Fitting a small helical binder to a bacterial nucleotidyl transferase domain

How can one small protein cover exposed leucine and valine side chains while also satisfying the acids and lysines beside them? This is the problem posed by a site on the target, a bacterial polymerase nucleotidyl transferase domain-containing protein. Nonpolar groups gain from leaving water, whereas buried charges generally need a partner.

The target sequence is: MEPVRTKAEVIERLQAQREQLRGLGVAQLGLFGSFVRDEAGPESDVDLLVDFQLGQKSLHTLVALGDFLEDLLGRKVELLTRPGLSPYIGPHILQSTENVLATAA

The starting binder, 75 residues long, is: DIVEFLLALREYAERELDELGITDPEKRRRIRRWYLRMRLADGGYHSYEDVVRRHPNLDKRGREEVRRFFEEIEQ

Folding the sequences together gives this model.
Amino acid sequence: MEPVRTKAEVIERLQAQREQLRGLGVAQLGLFGSFVRDEAGPESDVDLLVDFQLGQKSLHTLVALGDFLEDLLGRKVELLTRPGLSPYIGPHILQSTENVLATAA
Amino acid sequence: DIVEFLLALREYAERELDELGITDPEKRRRIRRWYLRMRLADGGYHSYEDVVRRHPNLDKRGREEVRRFFEEIEQ
């Protein structure tokens, strides 16, 4: 797809694919970094904080999710898990993170 | 042994990337980074300093191996 340019475009595309993302093992997905701050440029990666469903954390799942997201968003992505946030940087990232998969059901 | 554990994680990631047919060096590096960070974080390791603090009996060579491991992840 055409590369996303704005926070709104990222959120819209991710929300439209909510069921597919859950099928790929995602429990929660958060947007952070330059896109959440509306500071993204032409070369910006999309930074995503992923929480996996129980038993779904694997290298295979990371590959499948990464491929899907890069095709969907037209940009390279960077994936990070919640335990992967350091004590020094993590609070700042969480403060700016926007959850893009609402638990509606 | 923490050094052996880290090297085994890296070796496992390389084998899985090979089995998945992923040959692009940049893609391999990014996925390897995601996976290794995820596995280390589950164990409470976010940095070289975390490992050294929790494993004070590492000798100089062991500490150098851990340092290179984290440097590789950040590339």
């Amino acid at each position: 797809m055409e590369p996303v340019r704005t926070k709104a475009e990222v959120i819209e595309r991710l929300q439209a694919q909510r069921e597919q993302l859950r099928g790929l093992g995602v429990a929660q997905l958060g947007l952070f970094g330059s896109f959440v701050r509306d500071e993204a440029g032409p070369e910006s990666d999309v930074d995503l904080l992923v929480d996996f469903q129980l038993g779904q954390k694997s290298l295979h799942t990371l590959v499948a999710l990464g491929d899907f997201l890069e095709d969907l968003l037209g940009r390279k992505v960077e994936l990070l898990t919640r335990p992967g946030l350091s004590p020094y940087i993590g609070p700042h990232i969480l403060q700016s993170t926007e959850n893009v998969l609402a638990t509606a059901a | 042994d923490i050094v052996e554990f880290l090297l085994a994680l890296r070796e496992y990631a390389e084998r899985e990337l090979d089995e998945l047919g992923i040959t692009d060096p940049e893609k391999r590096r990014r996925i390897r980074r995601w996976y290794l960070r995820m596995r280390l974080a589950d164990g409470g390791y976010h940095s070289y300093e975390d490992v050294v603090r929790r494993h004070p009996n590492l000798d100089k060579r062991g500490r150098e191996e851990v340092r290179r491991f984290f440097e590789e992840i950040e590339q």

All structures and binding outcomes here are computational estimates, and none has been measured. Every change is made in the binder, and each design is compared with the working design, the best one so far.

Binder W34, in helix 2, lies against target L62, G66, V77, E78 and L79 and hydrogen bonds to E78. What does W34M do? It is predicted to be harmful. Methionine reaches only L79, and binder M38 loses target L62. The thinner chain probably cannot replace either the ring's broad surface or its hydrogen bond.

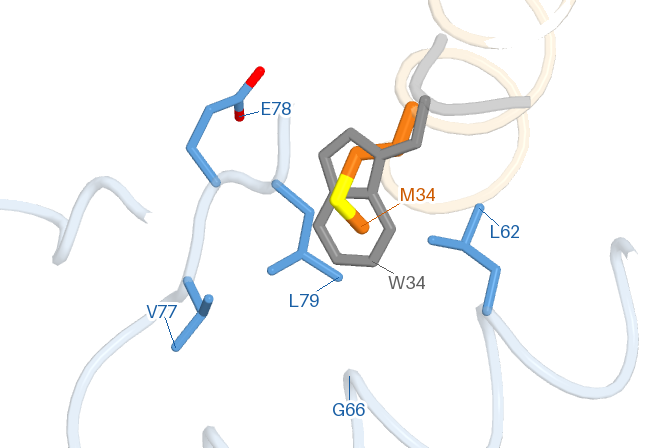
W34M beside target L62, G66, V77, E78 and L79, with the old side chain gray, the new one orange and target residues blue. Only one of the repeated predictions is pictured each time, with dashes for its possible hydrogen bonds; the text follows the consensus of the predictions, so the two can differ.

In helix 1, binder L17 rests on target L59. How does L17Y fare? The change is computed to be strongly unfavorable. Tyrosine still meets L59, but binder I31 loses that residue, binder Y35 leaves target S58, and the W34 hydrogen bond disappears. The larger ring may displace helix 2.

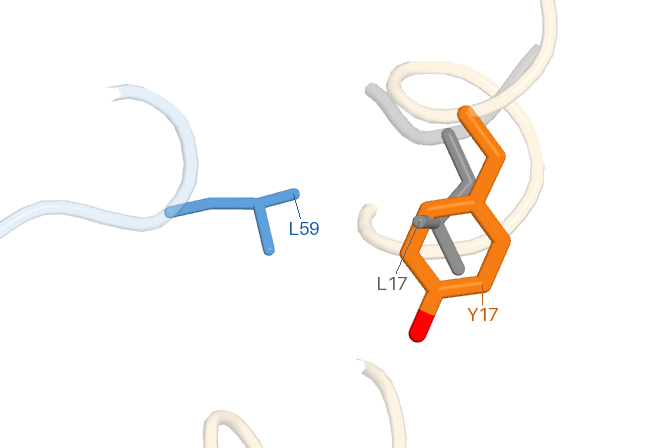
L17Y next to target L59.

Binder E26 forms a salt bridge with target K76. Binder R30 pairs with target E70 and E78, touches K76 and hydrogen bonds to the V77 backbone, while binder Y35 covers target S58, L59 and L62. What follows from E26Q/R30Y/Y35A? This design is predicted to be very harmful, and the binder can no longer be placed reliably. Losing charge pairs and aromatic surface together is a plausible cause, though no single change can be blamed.

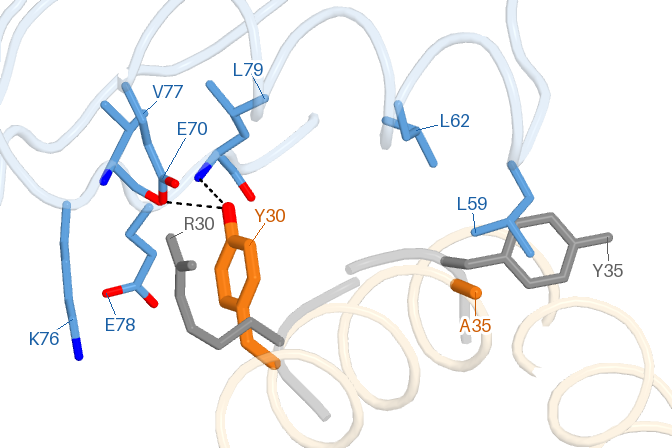
R30Y and Y35A with target L59, L62, E70, K76 and E78.

What if W34R puts arginine where the binder's tryptophan meets target E78 and its largely nonpolar neighbors? The result is computed to be highly unfavorable, with no trustworthy bound arrangement. Although arginine could in principle pair with glutamate, its long, charged chain probably suits the surrounding patch poorly.

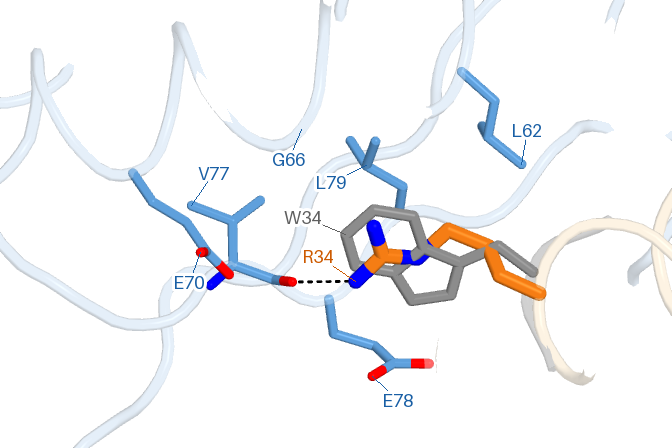
W34R among target L62, G66, E70, V77, E78 and L79.

Binder A13, in helix 1, only grazes target L59. What is the effect of A13M? It is predicted to be harmless but no improvement, so alanine stays. Methionine settles on L59 while binder L17 loses it, and binder L20 and I22 leave target V63. Contacts seem to be traded without net benefit.

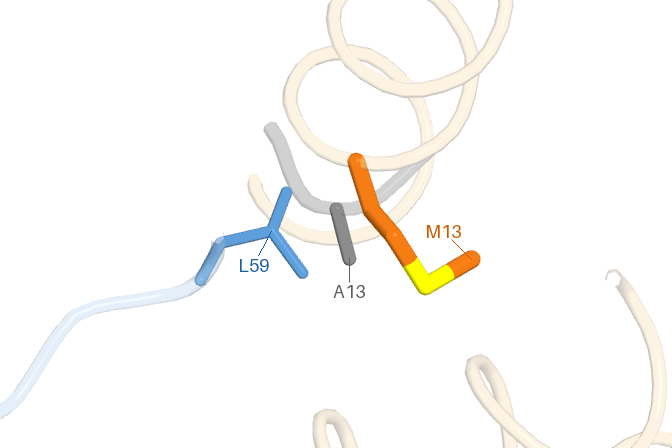
A13M beside target L59.

Binder R30 and R33, a turn apart on helix 2, both pair with target E78, and R30 also with E70. How does R30Q/R33A compare? It is computed to be strongly unfavorable, leaving the binder's position uncertain. The acidic patch likely needs positive partners, although this design cannot separate the two arginines.

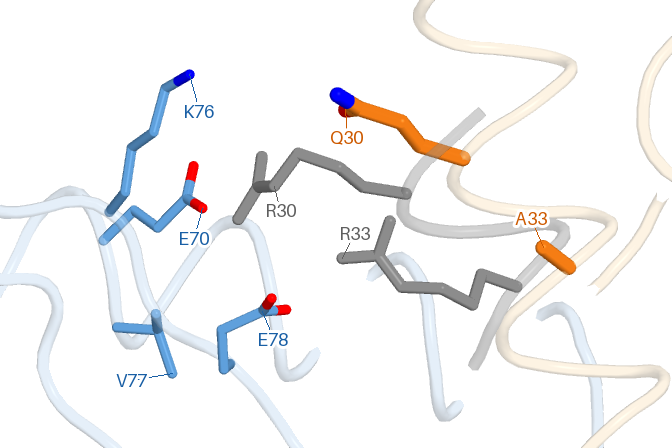
R30Q/R33A facing target E70, K76, V77 and E78.

Binder L20, in helix 1, touches target H60 and V63, while G43 in binder helix 2 has no lasting target contact. What comes of L20M/G43A? The pair is predicted to be helpful and enters the working design. M20 keeps both contacts and binder E16 gains a hydrogen bond to H60, although binder L17 and I31 lose target L59. A43 remains out of contact. Flexible methionine may fit better, or alanine may steady the helix.

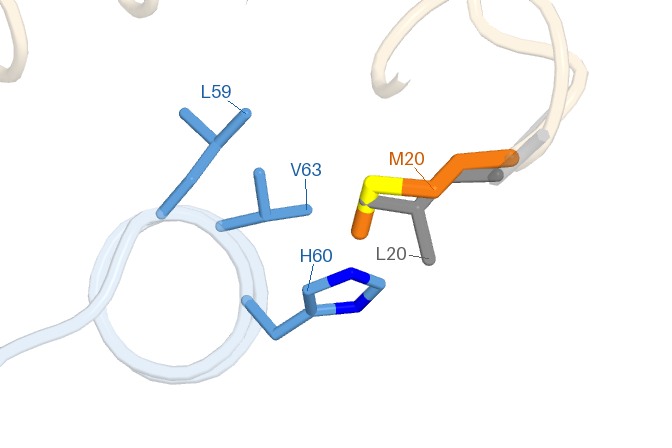
L20M with target L59, H60 and V63.

Binder K27, R30 and R33 now pair with target D67, E70 and E78, respectively, and R30 also lies against target K76. What happens with K27Y/R30I/R33V? The design is predicted to be severely harmful, and no dependable complex emerges. Uncharged replacements presumably leave this row of carboxylates without suitable partners.

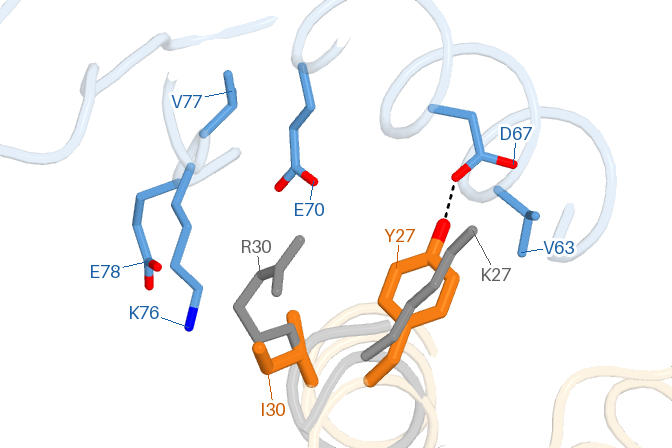
K27Y and R30I near target V63, D67, E70, K76 and E78.

Target E78 receives a salt bridge from binder R33 and a hydrogen bond from binder W34, which also covers target G66, V77 and L79. Where does R33Y/W34M lead? It is computed to be very unfavorable. Y33 only brushes E78, M34 touches target L62 and L79, and binder M38 loses L62. Stripping both polar partners from E78 probably contributes.

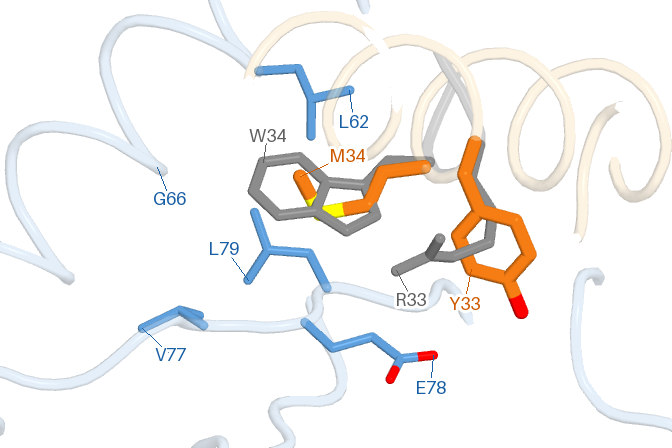
R33Y/W34M beside target L62, G66, V77, E78 and L79.

Binder R37 skims target L80, one turn beyond the bridge from R33 to target E78. What about R33H/R37M? This is predicted to be harmful. H33 hardly reaches E78, M37 makes no stable contact, and binder W34 loses both target V77 and its hydrogen bond. Histidine, shorter and mostly neutral, is likely a poor substitute for arginine, though R37M may share the cost.

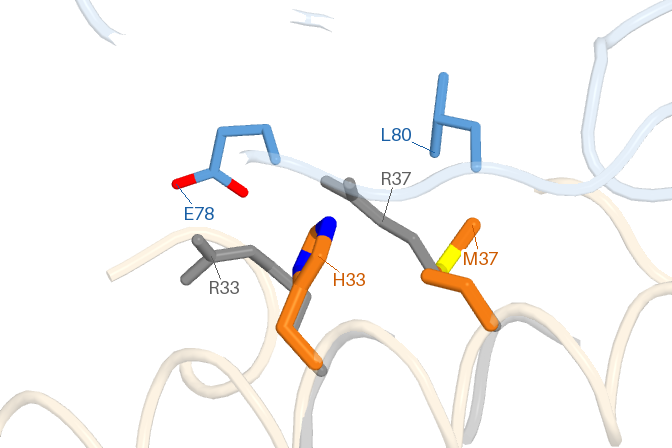
R33H/R37M with target E78 and L80.

The ring of binder Y35, in helix 2, spans target S58, L59 and L62. How does Y35V turn out? It is computed to be strongly unfavorable. Valine keeps both leucines and exchanges S58 for target V63, which binder I22 loses. Binder W34 switches its hydrogen bond from target E78 to the V77 backbone. These shifts suggest that tyrosine's shape helps set how the binder sits.

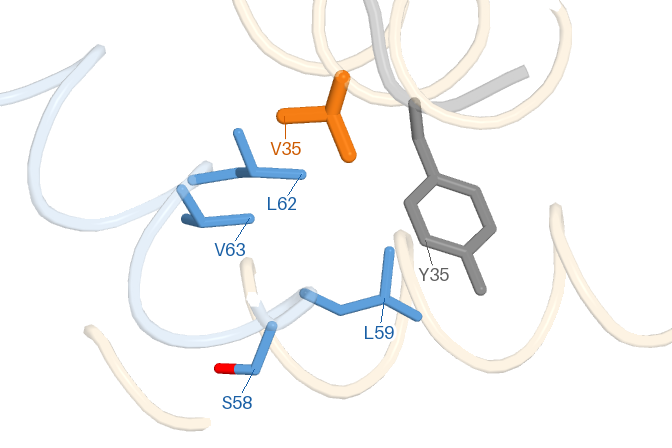
Y35V among target S58, L59, L62 and V63.

Farther along helix 2, binder M38 nestles against target K57, S58, L62 and T81. Does M38I matter? It is predicted to be very harmful. Isoleucine retains all but S58, yet the hydrogen bonds from binder E16 and W34 to target H60 and E78 vanish. Branching near the backbone may prevent the fit that unbranched methionine allows.

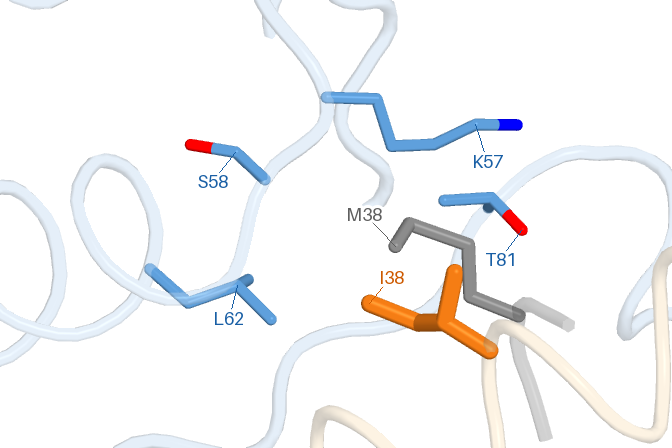
M38I against target K57, S58, L62 and T81.

Binder A41 touches target P83, and binder loop residue H46 hydrogen bonds to the backbone of target P83 and L85 while contacting S86 and P87. What results from W34Q/A41G/H46R, which also replaces the ring over target V77, E78 and L79? The combination is predicted to be harmless, about level with the working design, and is not adopted. Q34 touches L79 and hydrogen bonds to the V77 backbone, G41 skims target P83 and G84, and R46 keeps only P87. Glutamine's neutral hydrogen bond donor may partly replace tryptophan's, but gains and losses could also be cancelling.

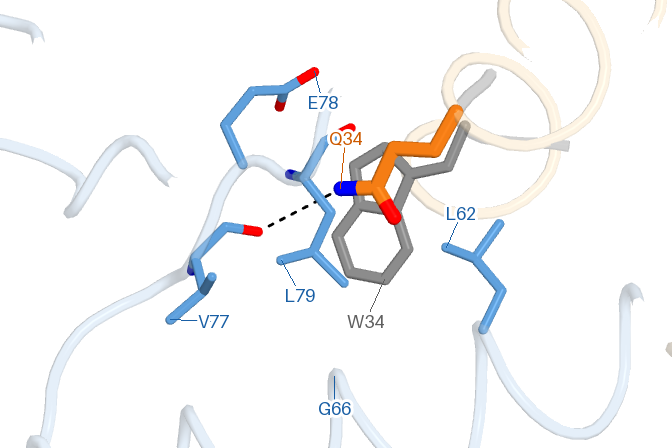
W34Q with target L62, G66, V77, E78 and L79.

With binder K27 paired to target D67 and binder Y35 on target S58, L59 and L62, what does K27L/Y35W bring? It is computed to be highly unfavorable. L27 has no persistent contact, W35 keeps tyrosine's partners, and binder W34 loses target V77. The missing salt bridge, crowding by the larger ring, or both could be responsible.

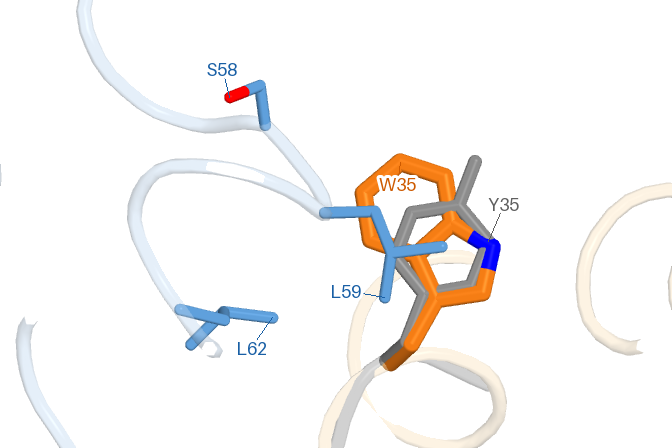
Y35W beside target S58, L59 and L62.

How does A13E/Y35I fare, given that binder A13 lightly meets target L59 and binder Y35 covers it along with S58 and L62? The design is predicted to be very harmful. E13 finds no partner, I35 rests on target L59 and V63, and binder W34 abandons target E78 and hydrogen bonds to the V77 backbone. The resemblance to Y35V points toward the lost ring, without clearing A13E.

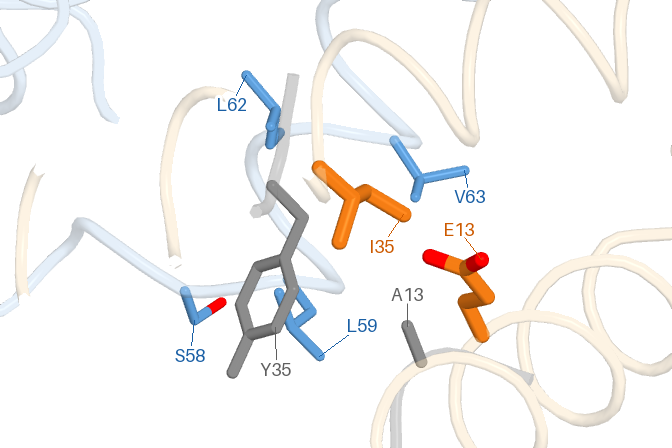
A13E/Y35I near target S58, L59, L62 and V63.

Binder E16 touches target L59 and hydrogen bonds to H60, while binder E26 now scarcely reaches target K76. What is expected of E16Q/E26R? It is predicted to be harmless, with no gain, and the working design stands. Q16 preserves both interactions, and R26 makes no regular contact. Position 16 apparently can do its job without a charge.

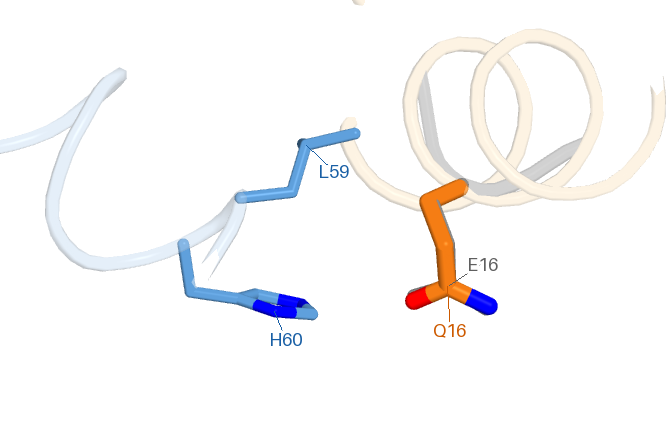
E16Q with target L59 and H60.

The methyl group of binder A41, late in helix 2, sits on target P83. What does A41G do alone? It is computed to be favorable and is carried forward. Glycine only brushes target P83 and G84, but binder D42 now rests on P83. Removing the methyl may let the helix settle against this loop, a benefit that could have masked losses in W34Q/A41G/H46R.

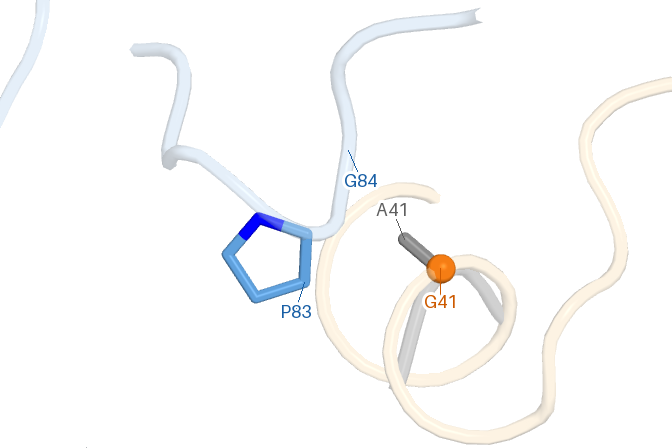
A41G next to target P83 and G84.

Binder D1 at the chain's start, A8 in helix 1 and V66 in helix 4 make no sustained target contact. What does D1S/A8G/V66A do? It is predicted to be helpful and is kept. The new residues also stay clear of the target, so contacts do not explain the gain.

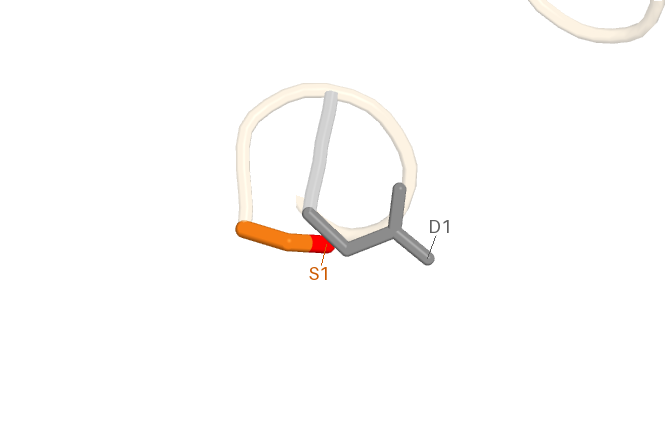
D1S, with no target residue near enough to draw.

The best design therefore carries D1S/A8G/L20M/A41G/G43A/V66A. It is computed to be far more favorable than the start, and its interface is modelled with confidence.

Its sequence is: SIVEFLLGLREYAERELDEMGITDPEKRRRIRRWYLRMRLGDAGYHSYEDVVRRHPNLDKRGREEARRFFEEIEQ

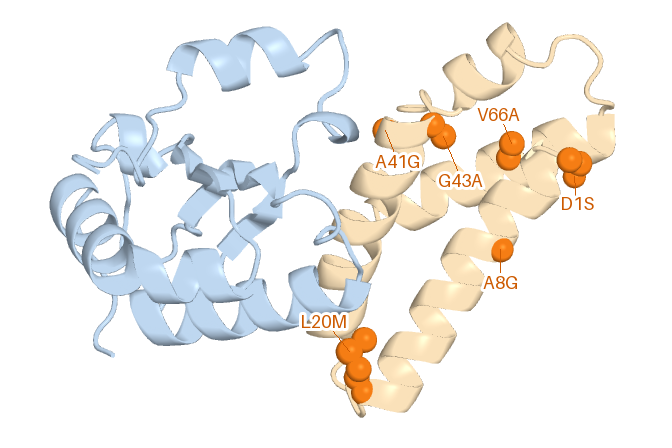
The final complex, with the target pale blue, the binder pale orange and side chains that differ from the start as orange spheres.

The predictions favor a binder whose helix 2 supplies both charge and shape. Positive side chains at binder positions 27, 30 and 33 meet target D67, E70 and E78, while binder D42 pairs with target K57. Binder W34 offers a broad ring and a hydrogen bond to the target strand from V77 to L79, binder Y35 covers target L59 and L62, and unbranched M38 fits beside target L62 and T81.

Around this core, the models favor a hydrogen-bonding side chain at binder position 16 for target H60, nonpolar ones at 20, 22 and 31 for target V63, and glycine at 41, with binder H46 engaging the backbone of the target loop. They argue against removing the positive charges together, placing a bulky ring at 17, using side chains branched near the backbone at 35 or 38, and putting methionine or arginine at 34.